# An antibody Fv against a DUF7660 domain-containing protein

The target was a DUF7660 domain-containing protein from Streptomycetaceae: MTASPEHVQSREDLARFVRSLHRRHAEHESTWENPDLPSFLGALSAWIDDADGWYRNAGREMPTDGDWRFFAQALEAATVYE

The starting Fv, with each chain numbered sequentially, was: VH: EVQLVQSGAEVKKPGSSVKVSCKASGGTFNDYNYSWVRQAPGQGLEWMGVIHPRYDTTNYAQKFQGRVTITADESTSTAYMELSSLRSEDTAVYYCAREPSWDYWDDGYYWGQGTLVTVSS VL: NFMLTQPHSVSESPGKTVTISCTRSSGNSLAQPIQWYQQRPGSAPTTVIYEGRLRQSGVPDRFSGSIDSSSNSASLTISGLKTEDEADYYCQSEDYDLRISVFGGGTKLTVL

This is the structural model for those sequences.
Amino acid sequence: MTASPEHVQSREDLARFVRSLHRRHAEHESTWENPDLPSFLGALSAWIDDADGWYRNAGREMPTDGDWRFFAQALEAATVYE
Amino acid sequence: EVQLVQSGAEVKKPGSSVKVSCKASGGTFNDYNYSWVRQAPGQGLEWMGVIHPRYDTTNYAQKFQGRVTITADESTSTAYMELSSLRSEDTAVYYCAREPSWDYWDDGYYWGQGTLVTVSS
Amino acid sequence: NFMLTQPHSVSESPGKTVTISCTRSSGNSLAQPIQWYQQRPGSAPTTVIYEGRLRQSGVPDRFSGSIDSSSNSASLTISGLKTEDEADYYCQSEDYDLRISVFGGGTKLTVL
């Protein structure tokens, strides 16, 4: 099973996913467009503001409430957004 | 089925080098990192280093820096550990281990059967 | 670098429950969680618990892992203790940023 945001269904899954992001950054941050904290946070906030566009392009419904998978998706996207 | 098969036991003289192999199966070789851990007789487990074959990077425990070289060959799905300038205190069982991939939600470490290296004068 | 501290030995009777502790000297045991390995005499280590509380495939559910972040420690708990559980147990953790791994000194479990 790939460690992707679509498989995040719980608080525990989210924690495990974020830990995998930490490991990926530590091993090979050169694959990230936003490897430093300021650029990552900037990208994260921007993607969250624009998330309806991503969901629309993916043919998926944007969640109406707080959502573990949405948060994981935002974090994944922030690595490369912009 | 994940399996790590190591090369056979070796007897070496002080000052020489040893190269231990670890052939991995049960996954895509470059999707995983491989670490080496040794255990002297009656002692605990001691981490030596790790290779990340996808990025061709390594990191070694400070104690072994300058004497250990860890390499990998994707075409044979084999990791190698070479320890040089051998001393009698390097007598140990040397283990390879496959670390879980961050690309998959896999199980934890899988271990090789171990390779006894005896350094005697 | 950080250290992992385990008791040298623990013992308990068959059918009872034993807990083995592992304390991380620095860093965060939740962020870089502790793994547990079993090593029977003459054998290679085998993984019991990874990422703090996840059981390796094939490990019985009487083995469990837990994390106590307030003391920066982890525990391996073995319930329904069997004579075949007699082994050395090692905890292990990483520092992802320094890309190093550290093992505890090991705990000898005796089943009386």

All structures and binding effects described here were predicted by computation rather than measured.

## CDR-H3 and the VL loops

The first variant had threonine in place of VH Trp102 and tyrosine in place of VH Asp103. It scored above the starting design, and both substitutions were carried forward. Tryptophan had rested against target Arg23; threonine kept that contact and added both packing and a backbone hydrogen bond with target Arg24. The tyrosine also lay against Arg24, while preserving a main-chain hydrogen bond to target Ala3. Engaging Arg24 probably helped, though neither substitution could be credited alone.

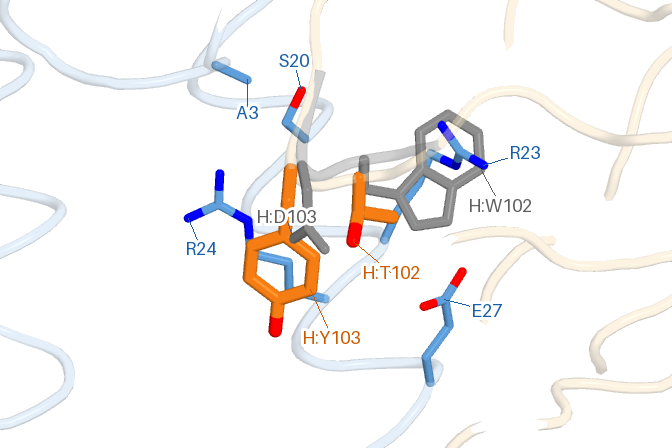
Threonine in place of VH Trp102 and tyrosine in place of VH Asp103, with old side chains gray, new ones orange, and target residues, including Ala3, Arg23 and Arg24, blue. Dashes in these pictures mark polar contacts in a single prediction; the text follows the consensus of the predictions, so the two can differ.

Next came arginine in place of VL Glu51, which was computed to be strongly unfavorable. The glutamate, in CDR-L2, had formed salt bridges with target Arg16 and Arg19. With the charge reversed, the Fv could not be placed reliably on the target, plausibly because repulsion had replaced attraction.

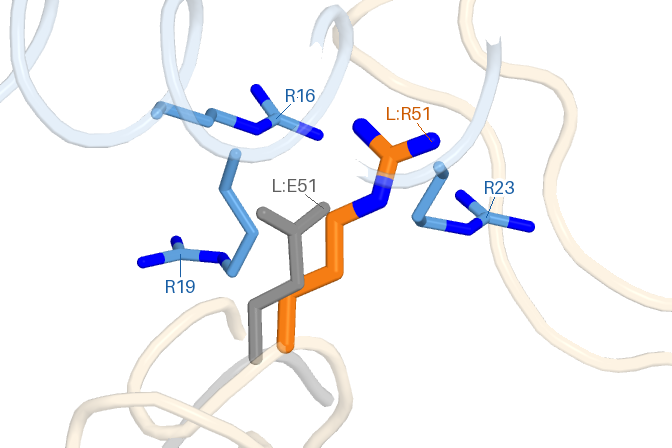
Arginine in place of VL Glu51, laid onto the earlier pose beside target Arg16, Arg19 and Arg23.

With valine in place of VH Trp105, the modelled interface deteriorated sharply. The tryptophan had touched target Met1, Ala3, His7, Asp13, Arg16 and Phe17, and its backbone had hydrogen-bonded to that of Met1. Valine, apparently too small for this site, kept only the packing against Met1. VH Thr102 also lost its bond to target Arg24.

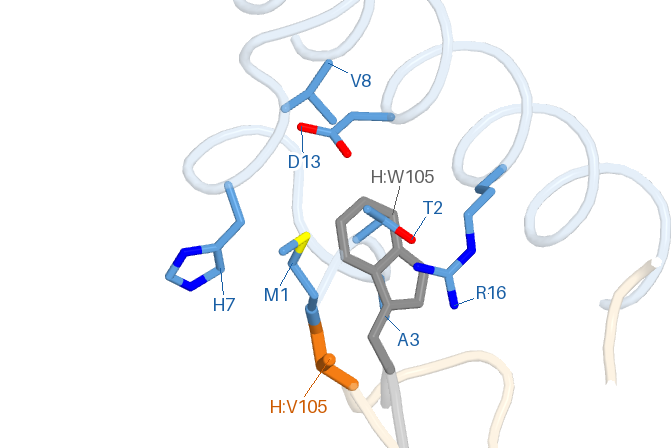
Valine in place of VH Trp105, near target Met1, Ala3, His7, Asp13 and Arg16.

Another variant paired tyrosine in place of VL Glu51 with valine in place of VL Arg99. It scored far below the best design so far and had no dependable binding geometry. Arg99 had only grazed target Ala26, so losing the glutamate's salt bridges was the likelier cause, although the two effects were not separated.

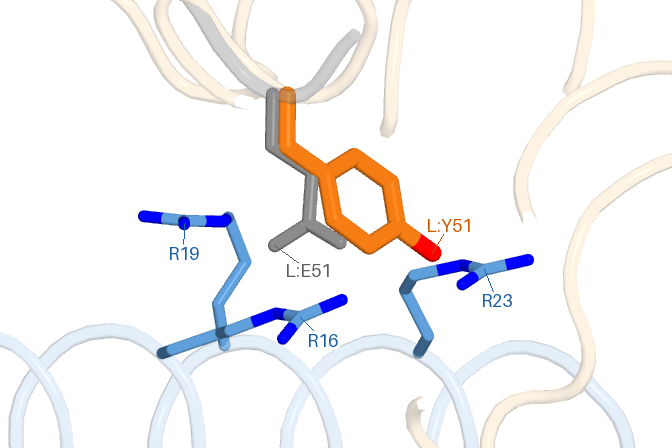
Tyrosine in place of VL Glu51, laid onto the earlier pose beside target Arg16, Arg19 and Arg23.

## Around target Glu27 and Arg16

In CDR-H1, tyrosine in place of VH Asn33 was computed to be favorable, and it joined the best design so far. Asparagine had hydrogen-bonded to target Glu27, whereas the ring packed against it. Around it, VH Tyr55 gained contact with Glu27, VH Thr102 hydrogen-bonded to the same glutamate, and VH Ser101 formed a backbone hydrogen bond to target Arg23. The benefit may therefore have come from a closer fit across the VH loops.

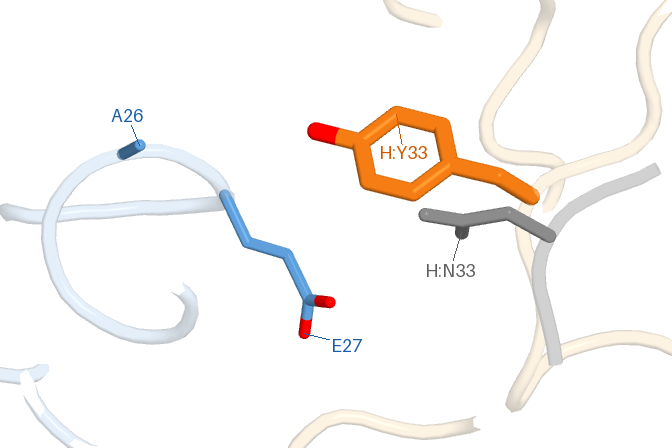
Tyrosine in place of VH Asn33, beside target Ala26 and Glu27.

Back in CDR-L2, asparagine in place of VL Leu54 was expected to hurt greatly. Leucine had leaned against target Arg16, while asparagine found no lasting contact. Remember that arginine has a hydrocarbon stem beneath its charged tip: a nonpolar neighbor probably suited that stem better than an amide did.

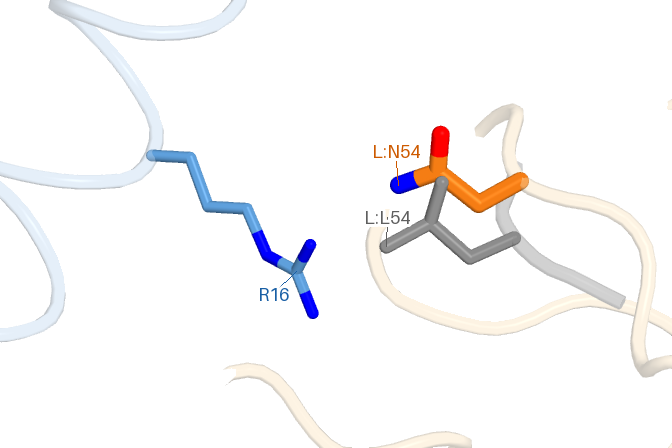
Asparagine in place of VL Leu54, beside target Arg16.

## The CDR-H3 loop

Phenylalanine in place of VH Trp105 scored far below the best design so far. The smaller ring still met target Arg16 and Phe17 but lost Met1, Ala3 and His7, including the main-chain bond to Met1. Elsewhere, VH Tyr33 gained a hydrogen bond to target Glu27 and VH Ser101 lost its bond to target Arg23. Being aromatic was apparently not enough without tryptophan's reach.

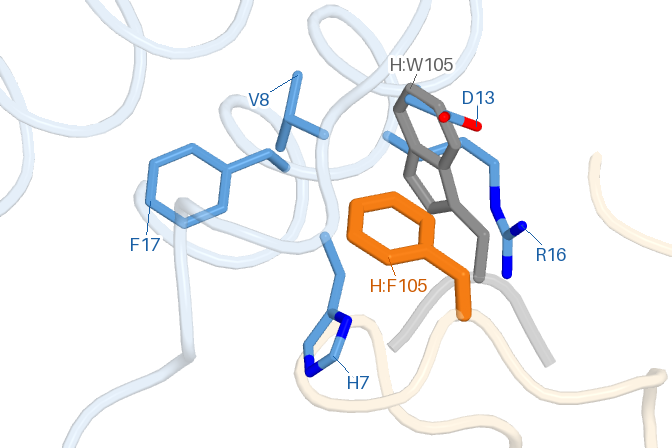
Phenylalanine in place of VH Trp105, with the old binder laid onto the new pose near target His7, Arg16 and Phe17.

Then came tyrosine in place of VH Thr102, with aspartate in place of VH Tyr103. The modelled interface deteriorated markedly. Tyr102 reached target Ser20 and hydrogen-bonded to target His28, but gave up threonine's bonds to target Arg24 and Glu27. Asp103 kept the main-chain bond to target Ala3 without touching Arg24. VH His52 and Tyr55 also came away from Glu27, so the losses seemed to outweigh the gains.

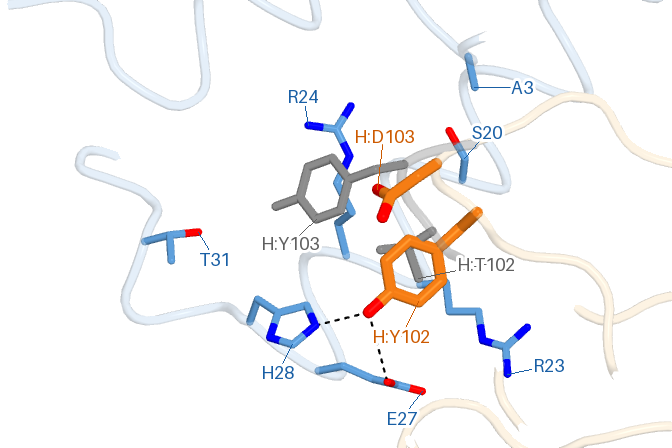
Tyrosine in place of VH Thr102 and aspartate in place of VH Tyr103, near target Ala3, Arg24, Glu27 and His28.

Arginine in place of VH Pro100, combined with lysine in place of VL Leu30, was computed to be highly unfavorable. The proline's backbone had hydrogen-bonded to target Arg23, and the leucine had just brushed target Arg19. The variant's placement was uncertain. Added positive charge near those arginines was one possible cause, and a less constrained CDR-H3 was another.

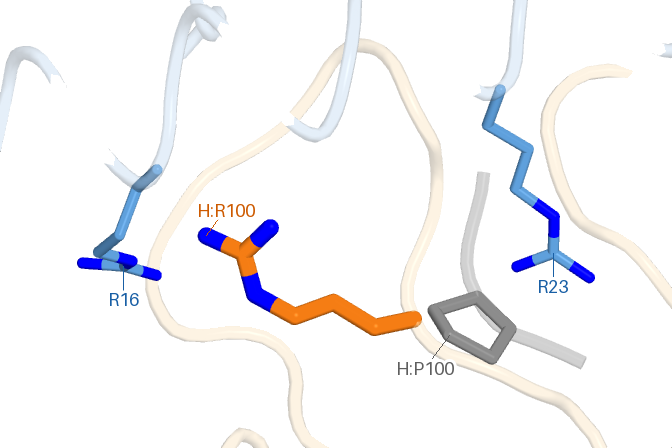
Arginine in place of VH Pro100, with target Arg16 and Arg23.

Phenylalanine in place of VH Trp105 returned alongside leucine in place of VL Tyr96. The pair was expected to hurt badly, and no trustworthy complex emerged. Tyr96 had covered target Arg19, His22 and Arg23, but its share of the damage was unclear, since the phenylalanine had been costly by itself.

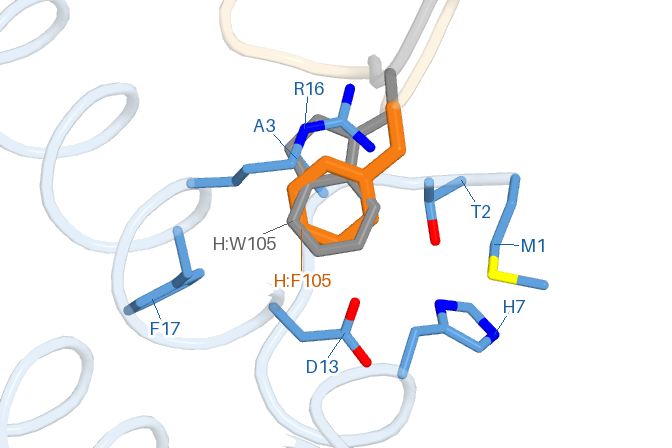
Phenylalanine in place of VH Trp105, with target Met1, Ala3, His7, Arg16 and Phe17.

What about tyrosine in place of VH Thr102 alone? It scored far below the best design so far. The ring again gained target Ser20 and His28 at the expense of the hydrogen bonds to target Arg24 and Glu27. VH His52 and Tyr55 again left Glu27, and VH Ser101 lost its bond to target Arg23. A bulky residue here seemed to touch more of the target while unsettling its own neighbors.

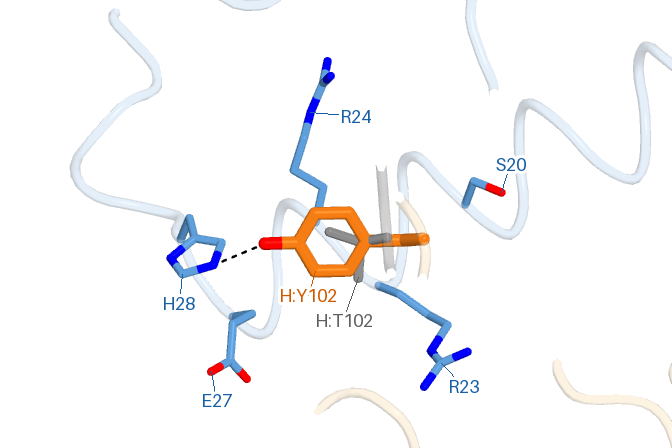
Tyrosine in place of VH Thr102, among target Ser20, Arg23, Arg24, Glu27 and His28.

## Along the target helix from Arg19 to Glu27

Arginine in place of VH Tyr33 scored about level with the best design so far, and the tyrosine stayed. Arginine kept the packing against target Glu27 and added a salt bridge, but it also sat near the positive charge of target Arg23. VH Tyr55 lost contact with Glu27, and VH Ser101 lost its bond to Arg23. These costs may have cancelled the salt bridge's benefit.

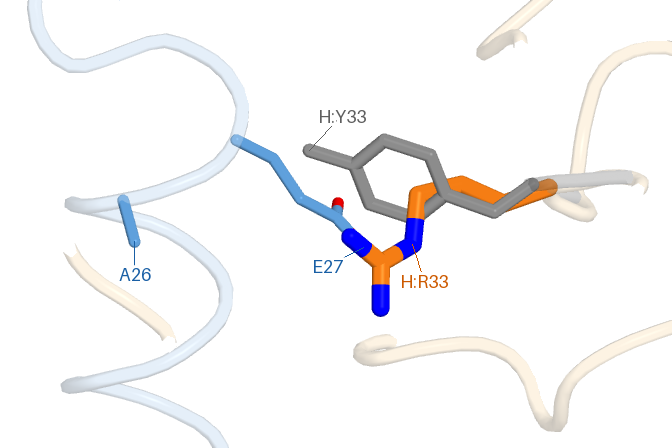
Arginine in place of VH Tyr33, beside target Ala26 and Glu27.

In CDR-L3, leucine in place of VL Tyr96, now by itself, was computed to be unfavorable. Leucine still met target His22 and Arg23 but traded Arg19 for Ala26, and the backbone bonds from VH Pro100 and Ser101 to Arg23 disappeared. The broad tyrosine ring may have helped hold that arginine where CDR-H3 could reach it.

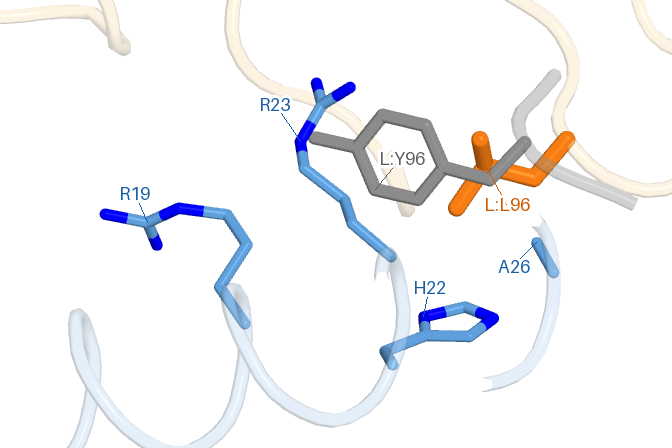
Leucine in place of VL Tyr96, near target Arg19, His22, Arg23 and Ala26.

With tyrosine in place of VH Thr102 and glutamate in place of VH Trp105, the modelled interface deteriorated severely. The Fv shifted, leaving Tyr102 against target Arg16 and Ser20 and Glu105 without a stable partner. VH Tyr33 and Thr57 picked up contacts, while VH His52, Tyr55 and Pro100 lost some. Even near Arg16, a negative charge seemed a poor replacement for tryptophan's broad surface.

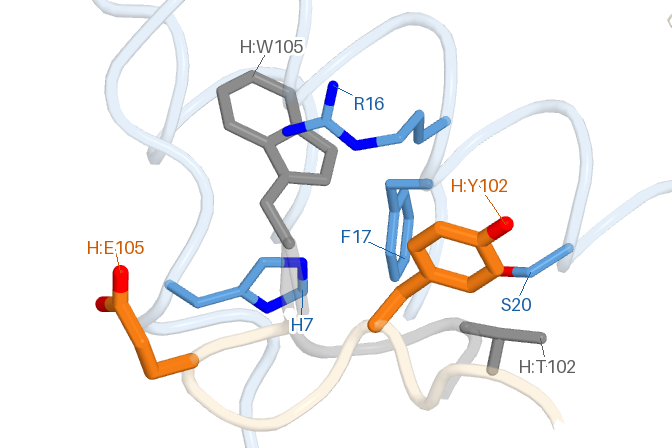
Tyrosine in place of VH Thr102 and glutamate in place of VH Trp105, with the old binder laid onto the new pose near target His7, Arg16, Phe17 and Ser20.

In CDR-H2, arginine in place of VH Tyr55 was expected to hurt substantially. Tyrosine had lain against target Glu27 and His28; arginine instead formed a salt bridge with target Glu29. Glu27 also lost its contact with VH His52 and its hydrogen bond from VH Thr102. The cluster around Glu27 appeared to matter more than the new charge pair.

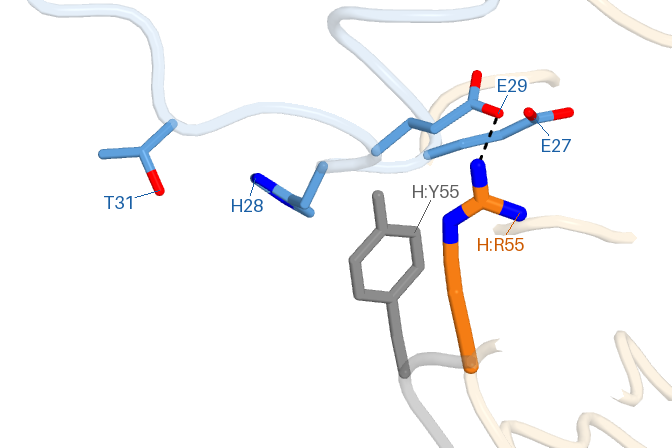
Arginine in place of VH Tyr55, near target Glu27, His28 and Glu29.

In CDR-L1, arginine in place of VL Pro33 scored far below the best design so far. Proline had sat against target Arg19, and the variant had no reliably predicted orientation. A long, positive side chain plausibly crowded and repelled that arginine.

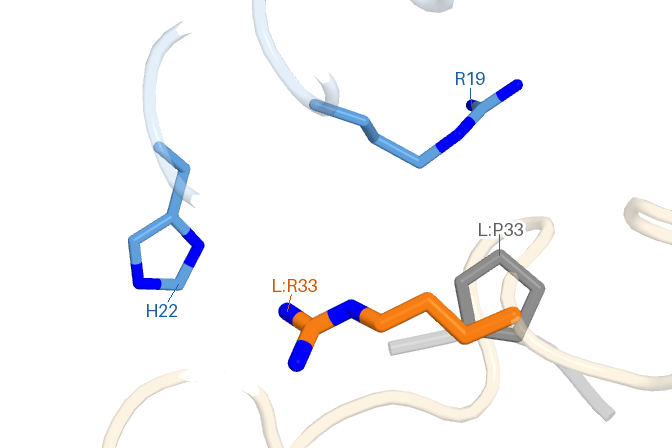
Arginine in place of VL Pro33, with target Arg19 and His22.

## The aromatic residues of CDR-H3 and CDR-L3

Isoleucine in place of VH Trp105, together with serine in place of VL Tyr96, was computed to be very unfavorable. No credible arrangement of the complex resulted. Both substitutions removed large rings, presumably sacrificing packing at the target's N-terminus and along its helix at once.

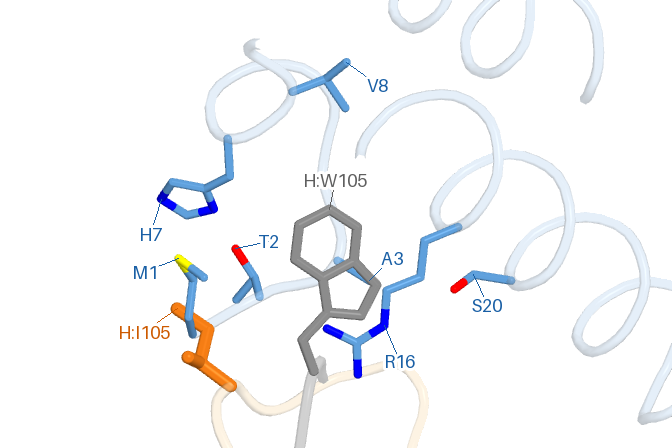
Isoleucine in place of VH Trp105, laid onto the earlier pose near target Met1, Ala3, His7 and Arg16.

Aspartate in place of VH Tyr103, with asparagine in place of VL Tyr96, was expected to hurt heavily. The binding geometry was too uncertain to assign new contacts. Small polar residues may have failed to replace the rings against target Arg24 and against target Arg19, His22 and Arg23, respectively, but the blame could not be divided.

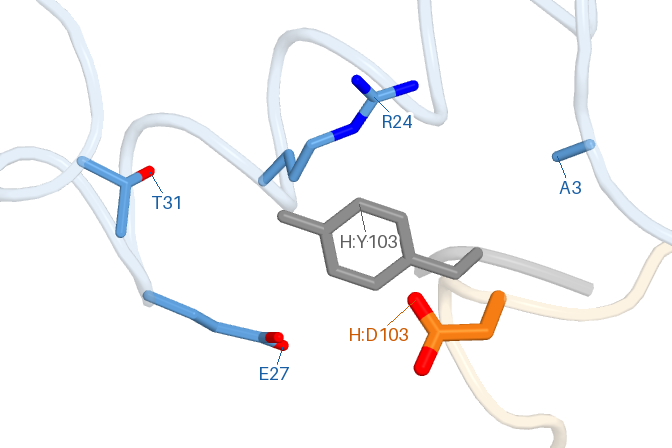
Aspartate in place of VH Tyr103, with target Ala3, Arg24 and Glu27.

## The whole interface

The best design overall carried tyrosine in place of VH Asn33, threonine in place of VH Trp102 and tyrosine in place of VH Asp103, with VL unchanged. It scored far above the start, and its interface was predicted with confidence.

Its sequence was: VH: EVQLVQSGAEVKKPGSSVKVSCKASGGTFNDYYYSWVRQAPGQGLEWMGVIHPRYDTTNYAQKFQGRVTITADESTSTAYMELSSLRSEDTAVYYCAREPSTYYWDDGYYWGQGTLVTVSS VL: NFMLTQPHSVSESPGKTVTISCTRSSGNSLAQPIQWYQQRPGSAPTTVIYEGRLRQSGVPDRFSGSIDSSSNSASLTISGLKTEDEADYYCQSEDYDLRISVFGGGTKLTVL

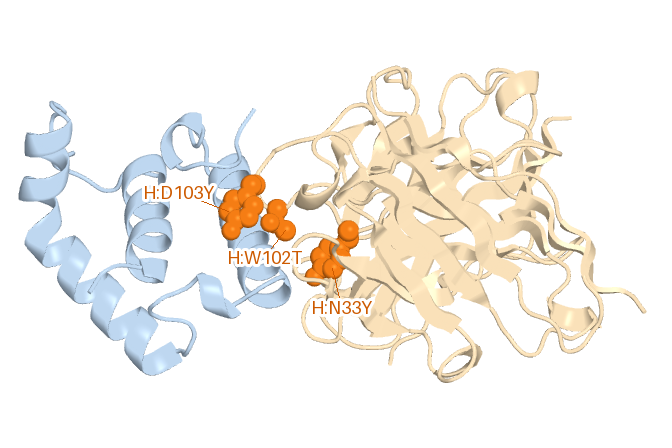
The final complex, with the target pale blue, the binder pale orange and the side chains that differ from the start as orange spheres.

So what did this target want? In VH, the predictions favored tryptophan at 105, spanning from the target's N-terminus to its Arg16 and Phe17. They favored a small hydrogen-bonding threonine at 102 together with tyrosine at 103, both engaging target Arg24. Around target Glu27, they favored tyrosine at VH 55 and at VH 33, where arginine did about as well.

In VL, the predictions favored side chains that complemented the target's arginines: acidic Glu51 for Arg16 and Arg19, nonpolar Leu54 against Arg16, compact Pro33 against Arg19, and aromatic Tyr96 across Arg19, His22 and Arg23.

They argued against shrinking VH Trp105 or VL Tyr96, against tyrosine at VH 102 or asparagine at VL 54, and against positive charge at VL 33 or 51. Nor did they reward a new salt bridge or hydrogen bond when it came at the cost of the surrounding contacts with target Arg23 and Glu27.